# Mutating an antibody Fv against a DUF465 domain-containing protein

The target was a DUF465 domain-containing protein from Alphaproteobacteria.

Target sequence: MDQQEILKAQLDKLAKEHRELDSLIGQMMRANVVDQVAIKRLKKRKLILKDQVEKIKSILLPDIIA

Starting design, numbered sequentially along each chain: VH: EVQLLESGGGLVQPGGSLRLSCAASGFVLIVYPTSWVRQAPGKGLEWVSVIKYGGGGTYYADSVKGRFTISRDNSKNTLYLQMNSLRAEDTAVYYCTTFLIVTLDGDSGYWGQGTLVTVSS VL: DIVMTQSPLSLPVTPGEPASISCRSSQSVLDRNDMDYLDWYLQKPGQSPQLLIYLADMRASGVPDRFSGSGSGTDFTLKISRVEAEDVGVYYCMQSYDSRWTFGQGTKLEIK

This is the structural model for those sequences.
């Protein structure tokens, strides 16, 4: 499989998961009972996904981003 | 399926050279830091070198700095370790590893099976 | 270099009992995003190492929930709630905080 195709597919999935985690974390923080441990773990995963998305973007788009 | 497969180990005399390869499949190497880690017989793990994503650079343990060079061929999705001026204390199983790969089904770190380098006169 | 110190170095355990391994770093491995760059690995006899825990407390995919990591900054702990025969091997902590990564000395877990 073409490396570009692998990276684009990965980017789409990771970016989607990042948005879903952002929404979930917001929902959990507004709940009547806030599970701080679970939120901390989700925030770690969100940061990992953000970092990976940015790395993949930098490889796929070597041109200057407007 | 993620796989890492090392090759290039063998028997070499002190002062000699050897190049290790690590072929990666199921992911694209350039987006992850990848390392060589070695284990001398009966001993613990010793980090040797890392090549970081993009222009993040290469780093080496003091014990190998100036003698070993880590590199990556992105078109072949392959990591290399060029070992020069080999010494008896470099005798070990050499593993290539990724630290963390974010996959569709979870987060994992991957290690190859290792390749044995023996430096002996 | 950041020195990683494990204790104990040898850990005989009765099956079904808990086990605990300590890892101490000579400098903090906590970044400004509250991420501790501390991993735990297990090397079973005759096998390559495998990742158990990353970022101090995140369990890797496929790792049983009897394994847990805790700690922050310079002091870290790996716990096994009930040791099973398949858990024997050498456990290593590792930091990836600075440019040069380092392992602890290893803790050999054995069934007594």
């Amino acid at each position: 499989m073409d490396q570009q195709e692998i990276l684009k597919a990965q980017l789409d999935k990771l970016a989607k998961e990042h948005r879903e985690l952002d929404s979930l974390i917001g929902q959990m923080m507004r709940a009547n009972v806030v599970d701080q441990v679970a939120i901390k773990r989700l925030k770690k995963r969100k940061l990992i996904l953000k970092d990976q998305v940015e790395k993949i973007k930098s490889i796929l788009l070597p041109d200057i981003i407007a | 399926e993620v796989q890492l497969l090392e090759s290039g180990g063998g028997l070499v005399q002190p002062g000699g050279s050897l190049r290790l390869s690590c072929a990666a499949s199921g992911f694209v190497l350039i987006v992850y830091p990848t390392s060589w880690v070695r284990q001398a017989p009966g001993k613990g793990l010793e980090w040797v070198s890392v090549i970081k994503y993009g222009g993040g650079g290469t780093y080496y343990a003091d014990s190998v700095k100036g003698r070993f060079t880590i590199s990556r061929d992105n078109s072949k999705n392959t990591l290399y370790l060029q070992m020069n001026s080999l010494r008896a204390e470099d005798t070990a199983v050499y593993y290539c590893t990724t630290f963390l790969i974010v996959t569709l089904d979870g987060d994992s770190g991957y290690w190859g099976q290792g390749t044995l380098v023996t430096v002996s006169s | 270099d950041i020195v990683m110190t494990q204790s104990p170095l040898s850990l005989p355990v009765t099956p079904g009992e808990p086990a605990s391994i300590s890892c101490r770093s000579s400098q903090s491995v906590l970044d400004r995003n509250d991420m501790d760059y501390l991993d735990w690995y297990l090397q079973k006899p005759g096998q390559s190492p495998q990742l158990l825990i990353y970022l101090a407390d995140m369990r890797a995919s496929g790792v049983p929930d009897r394994f847990s990591g805790s700690g922050s900054g310079t002091d870290f702990t790996l716990k096994i709630s009930r040791v099973e025969a398949e858990d024997v091997g050498v456990y290593y902590c590792m930091q990836s905080y600075d440019s040069r990564w380092t392992f602890g000395q290893g803790t050999k877990l054995e069934i007594k």

All structures and outcomes here were computed by a prediction model, and none was confirmed by experiment.

## Design 1: VL N33I and M35Q

With VL N33I and M35Q in CDR-L1, predicted binding was weaker than for the starting design. Both original residues had rested against target L47, and VL M35 also against target K44. Their replacements only grazed these partners. Polar glutamine may suit a leucine neighbour less well than methionine does, though either mutation could have been responsible. Neither was kept.

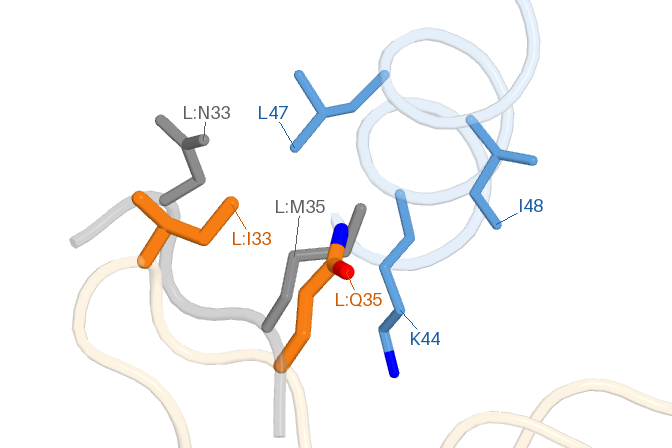
VL M35Q and N33I near target K44, L47 and I48, with old side chains in gray, new ones in orange and target residues in blue. The close-ups each come from a single predicted structure, whose polar contacts are dashed; only those that persist from model to model count as bonds in the text.

## Design 2: VH Y32W and P33V, VL L55F

VH Y32W and P33V, together with VL L55F, were predicted to impair binding and were dropped. In CDR-H1, the tryptophan stayed against target Q52 but lacked the tyrosine's hydrogen bond to target Q10, one possible cost. VH position 33 had no stable contact before or after. In CDR-L2, phenylalanine preserved leucine's backbone hydrogen bond to target K44 and its packing with target I48.

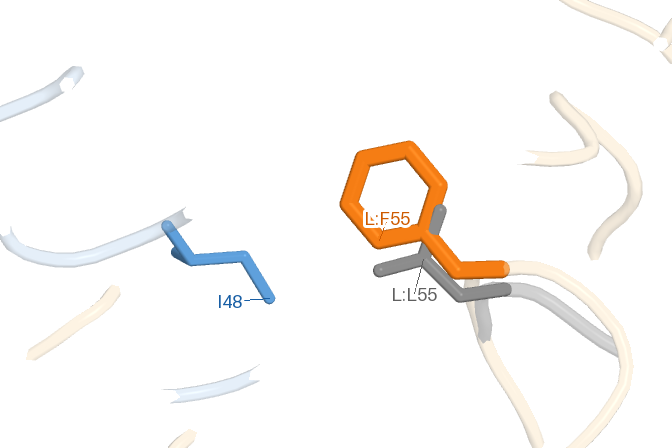
VL L55F beside target I48.

## Design 3: VH V31W and D107W, VL L55Y

The design carrying VH V31W, VH D107W and VL L55Y was far less likely to bind, by the model, and was discarded. The original residues had met target I56, R45 and I48, respectively. Afterwards the antibody could not be placed reliably, so there were no new contacts to interpret. Three bulky aromatic side chains may have overcrowded the interface.

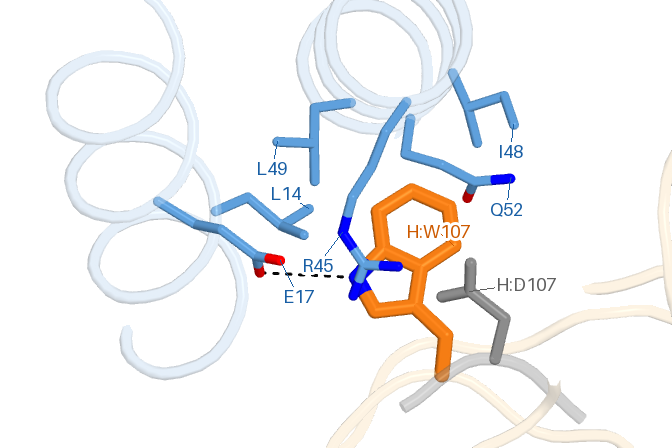
VH D107W with target R45, I48 and L49.

## Design 4: VH I101V and V102L

The modelled interface improved with VH I101V and V102L in CDR-H3, making this the best design so far. VH position 101 still had no consistent contact. VH V102 had lain against target L49 and Q52, whereas the longer leucine reached target L14, I48 and Q52 and made a backbone hydrogen bond to target Q10. VH V31 also gained packing with target L7 and I59 and a backbone hydrogen bond to target Q52, suggesting that both loops sat more snugly.

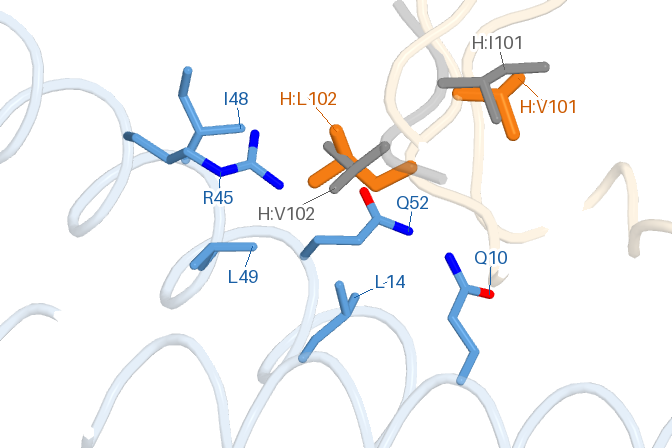
VH V102L and I101V among target Q10, L14, I48 and Q52.

## Design 5: VH G26T and L102A, VL D57I

Predicted binding was much weaker than for design 4 after VH G26T, VH L102A and VL D57I, which were not retained. No dependable pose emerged. VH G26 had only brushed target I6, but alanine removed most of the VH L102 side chain, and isoleucine could not replace the salt bridges from VL D57 to target R41 and K44. Either loss may have contributed.

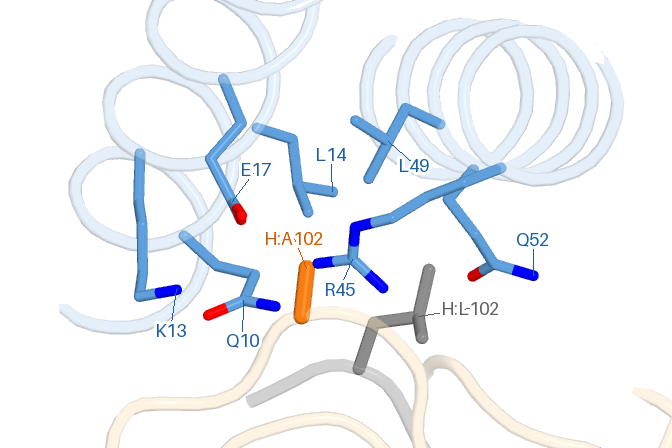
VH L102A with target Q10, L14 and Q52.

## Design 6: VH T103S and D107I, VL L30V

VH T103S and D107I, together with VL L30V, were predicted to improve binding and were carried forward. The smaller serine settled against target K13, while VL position 30 remained without a stable contact. VH I107 gave up the aspartate's salt bridge to target R45 and only skimmed target I48.

Other contacts shifted too. VH V101 now packed against target I48 and Q52, and VH L104 made a backbone hydrogen bond to target E17. Meanwhile, VH Y32 lost its bond to target Q10, and VH L102 its packing with target L14 and I48. The new arrangement apparently outweighed these losses, so a salt bridge is not always worth preserving.

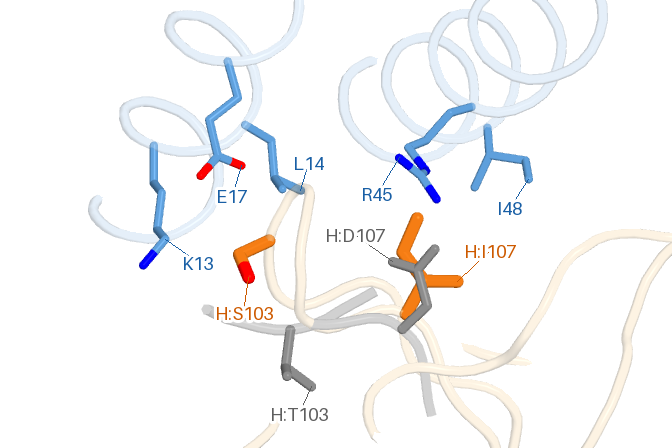
VH T103S and D107I near target K13, R45 and I48, with the old binder superimposed on the new pose.

## Design 7: VH G57S, L104V and G106H

Adding VH G57S, L104V and G106H made the antibody more likely to bind, by the model, and gave a new best design so far. VH V104 kept leucine's backbone hydrogen bond to target E17 and its packing with target E17 and R45, and added target L49. Compact valine may have fitted this spot better, although VH S103 loosened from target K13. VH positions 57 and 106 had no lasting contacts, but replacing their flexible glycines could have shaped the loops.

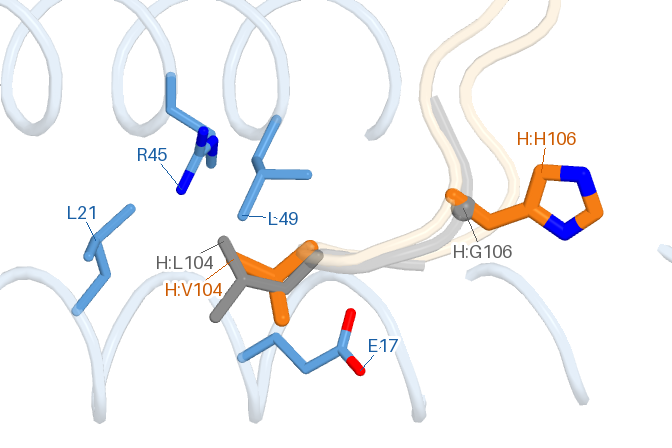
VH L104V and G106H with target E17, L21, R45 and L49.

## Design 8: VH G54K, L102N and I107F

The modelled interface deteriorated relative to design 7 with VH G54K, L102N and I107F, so they were left behind. The lysine hydrogen-bonded to target S58 and lay against target I59, which glycine had scarcely reached. The asparagine made a backbone hydrogen bond to target Q10, and the phenylalanine extended isoleucine's packing from target R45 to I48 and L49. VH V104 swapped packing on target R45 for a backbone hydrogen bond. These changes, mostly gains, did not explain the result.

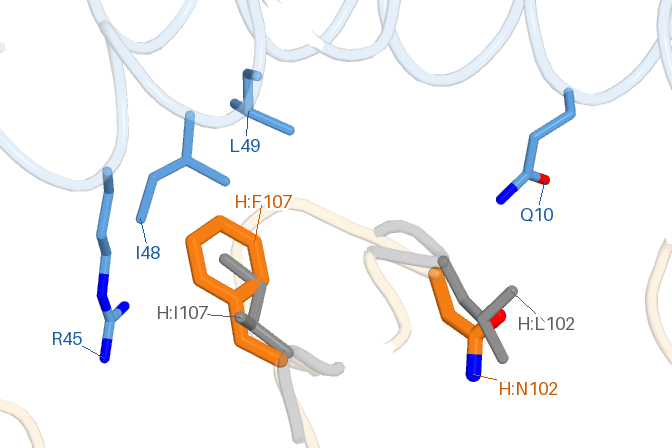
VH I107F and L102N with target Q10, R45, I48 and L49.

## Design 9: VH V104P, VL S99I

VH V104P with VL S99I gave weaker predicted binding, and the pair was dropped. The proline lost valine's backbone hydrogen bond to target E17 and its packing with target R45 and L49, though it gained a backbone bond to R45. Proline has no amide hydrogen to donate and restricts loop shape, which may have mattered here. VL position 99, in CDR-L3, had no stable contact in either form.

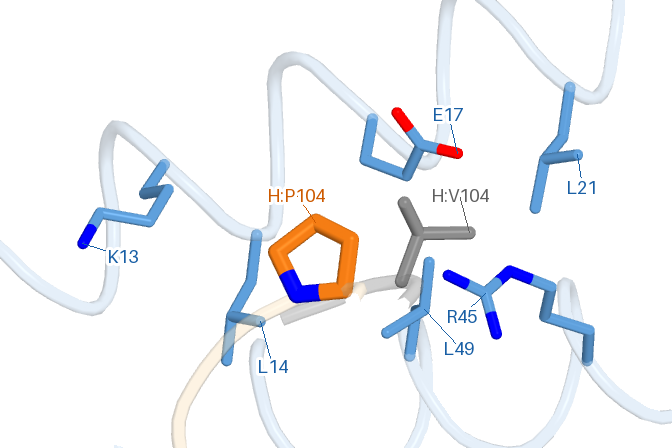
VH V104P near target E17, R45 and L49.

## Design 10: VH Y53R, L102I and V104Q

VH Y53R, L102I and V104Q were predicted to impair binding greatly and were rejected. In CDR-H2, arginine formed a salt bridge with target D51 but brought positive charge beside target K55, tyrosine's packing partner. The isoleucine engaged target Q10, L14 and Q52 more closely than leucine had. The glutamine, however, lost valine's contacts and only grazed target K13, while VH V101 came away from target I48 and Q52. Charge repulsion and a displaced CDR-H3 were both plausible causes.

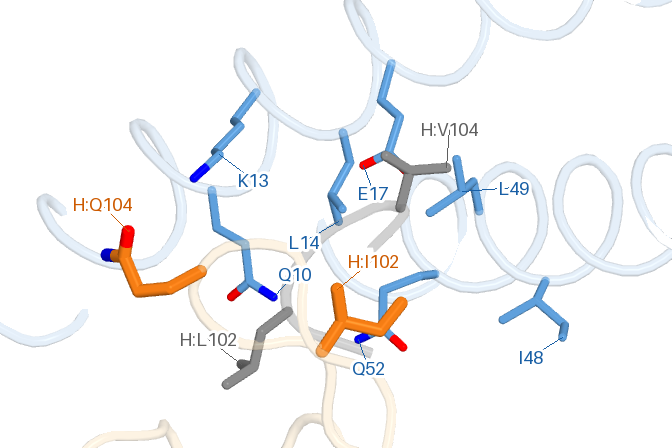
VH L102I and V104Q among target Q10, K13, L14, E17 and Q52.

## Design 11: VL Y54E, D57Y and M58Y

With VL Y54E, D57Y and M58Y, the modelled interface deteriorated sharply, and design 7 stayed in place. VL framework position 54 traded packing with target I48 for a salt bridge to target R45. VL Y57 lay against target R41 but lost aspartate's salt bridges to R41 and K44. VL Y58 kept methionine's packing with those two residues and hydrogen-bonded to the R41 backbone, but left target R45. The new contacts probably did not make up for those given away.

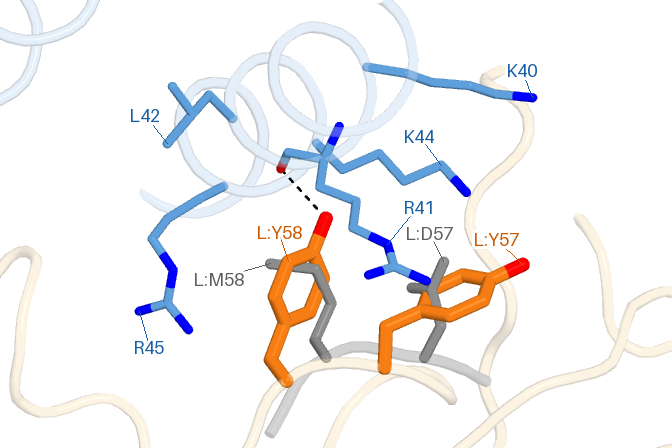
VL M58Y and D57Y beside target R41, K44 and R45.

## Design 12: VH Y32K and Y53N, VL Y54G

The combination of VH Y32K, VH Y53N and VL Y54G was far less likely to bind, by the model, and was set aside. The three tyrosines had rested on target Q52, K55 and I48, respectively. Without them the predicted pose was too uncertain to read, perhaps because broad packing surfaces had disappeared from both chains at once.

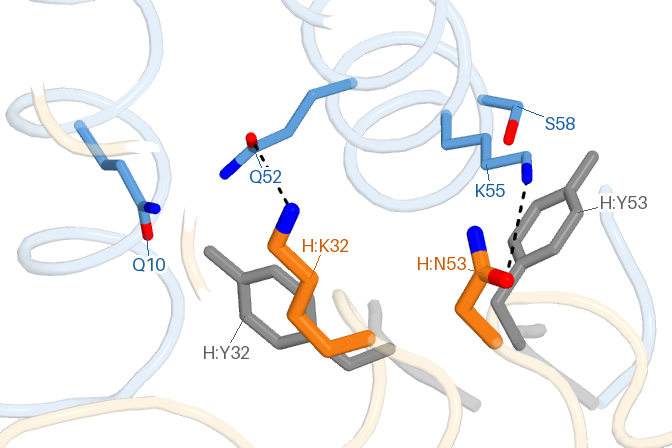
VH Y32K and Y53N with target Q10, Q52, K55 and S58.

## Design 13: VH Y32K and L102F, VL Y54N

Predicted binding was much weaker with VH Y32K, VH L102F and VL Y54N, and none was adopted. The lysine hardly reached target Q52, and the asparagine hardly reached target I48, where tyrosines had packed before. The phenylalanine, like leucine, only brushed target K13 and L14. VH V31 also lost its backbone hydrogen bond to target Q52. Removing the tyrosine rings was again a plausible cost.

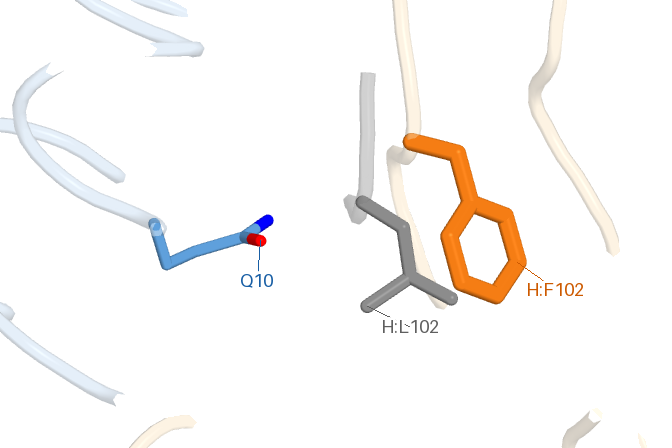
VH L102F with target Q10.

## Design 14: VH S103D and I107W, VL Y54H

VH S103D and I107W, combined with VL Y54H, were predicted to impair binding severely and were discarded. Where serine had made only light contacts, aspartate formed a salt bridge with target K13 but sat near the like charge of target E17. The histidine kept tyrosine's contact with target I48. The tryptophan also met I48, but VH positions 107 and 104 both lost their packing with target R45. That loss or the repulsion may have outweighed the salt bridge.

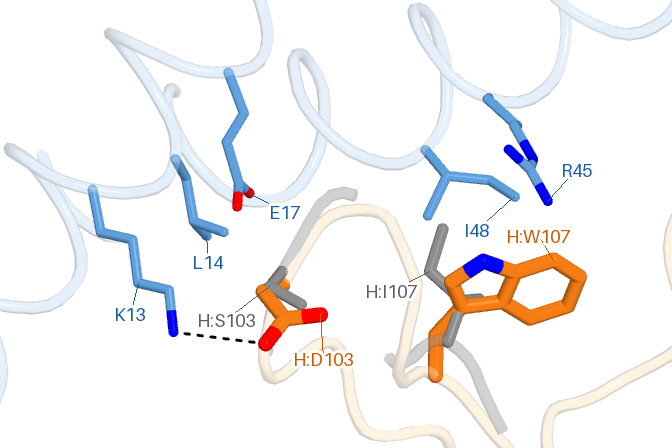
VH S103D and I107W near target K13, E17, R45 and I48.

## Design 15: VH V28I, V101Y and L102Y

After VH V28I, V101Y and L102Y, the modelled interface deteriorated greatly, and the mutations were dropped. VH I28 retained valine's contacts with target Q3, I6 and L7. VH Y101 spread over target R45, I48 and L49 but left Q52, and VH Y102 rested on target Q10. VH V104 lost all its packing, suggesting that the large rings had pushed it aside.

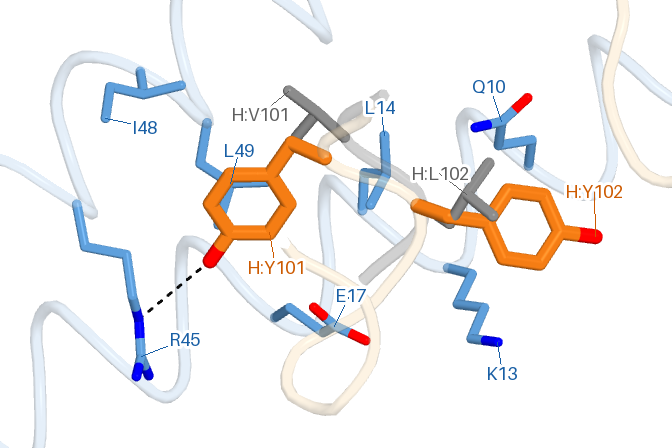
VH V101Y and L102Y among target Q10, R45, I48 and L49.

## Design 16: VH V101S, VL L55N and D57G

VH V101S with VL L55N and D57G left the antibody less likely to bind, by the model, and these were not kept. The serine hydrogen-bonded to target Q52, and the asparagine preserved the backbone bond to target K44, but both lost their predecessors' packing with target I48. The glycine gave up the salt bridges to target R41 and K44. A new hydrogen bond was probably poor compensation.

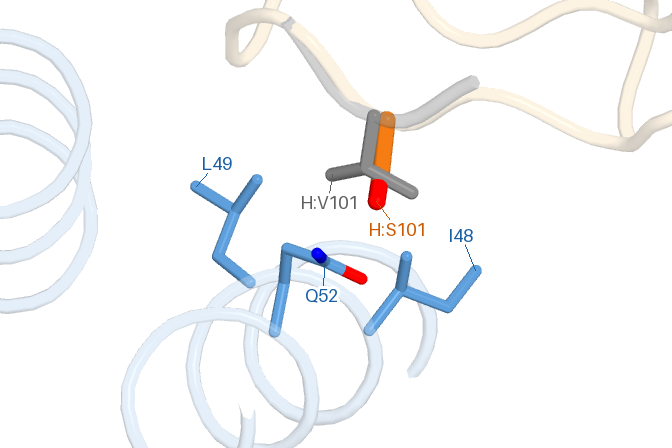
VH V101S beside target I48, L49 and Q52.

## The resulting antibody

Design 7 was the best overall, with much stronger predicted binding than the starting design and a confidently modelled interface. It carried VH G57S, I101V, V102L, T103S, L104V, G106H and D107I, plus VL L30V.

Final sequence: VH: EVQLLESGGGLVQPGGSLRLSCAASGFVLIVYPTSWVRQAPGKGLEWVSVIKYGGGSTYYADSVKGRFTISRDNSKNTLYLQMNSLRAEDTAVYYCTTFLVLSVDHISGYWGQGTLVTVSS VL: DIVMTQSPLSLPVTPGEPASISCRSSQSVVDRNDMDYLDWYLQKPGQSPQLLIYLADMRASGVPDRFSGSGSGTDFTLKISRVEAEDVGVYYCMQSYDSRWTFGQGTKLEIK

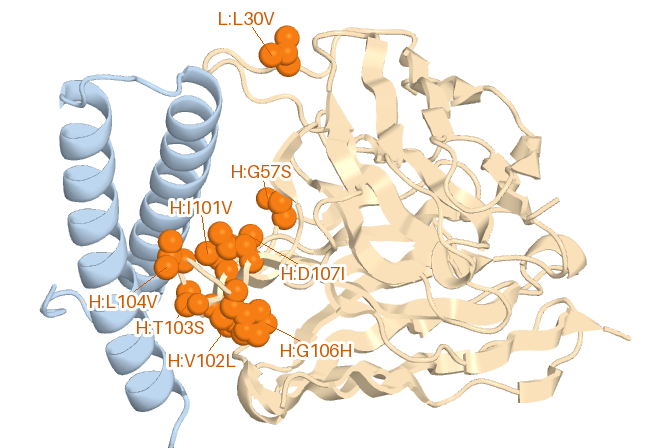
The whole final complex, with the target in pale blue, the binder in pale orange and side chains that differ from the start as orange spheres.

## What this target wants from a binder

The predictions favored modest hydrophobic side chains against the target's helices. In CDR-H3, VH V101 covered target I48 and Q52, VH I107 met target R45, and VH V104 packed with target E17, R45 and L49 while making a backbone hydrogen bond to E17. In CDR-H1, VH V28, I30 and V31 together covered target I6, L7, I56 and I59.

They also favored keeping VH Y32, VH Y53 and VL Y54 against target Q52, K55 and I48, respectively. Around the basic patch at target R41 and K44, the preferred arrangement was acidic VL D57, supported by nonpolar VL M35, L55 and M58.

The predictions disfavored aromatic residues at VH 101, 102 and 107, proline or glutamine at VH 104, charges placed beside like charges, and polar replacements for the side chains covering target I48. Because every design changed several residues together, these preferences at single positions remain inferences.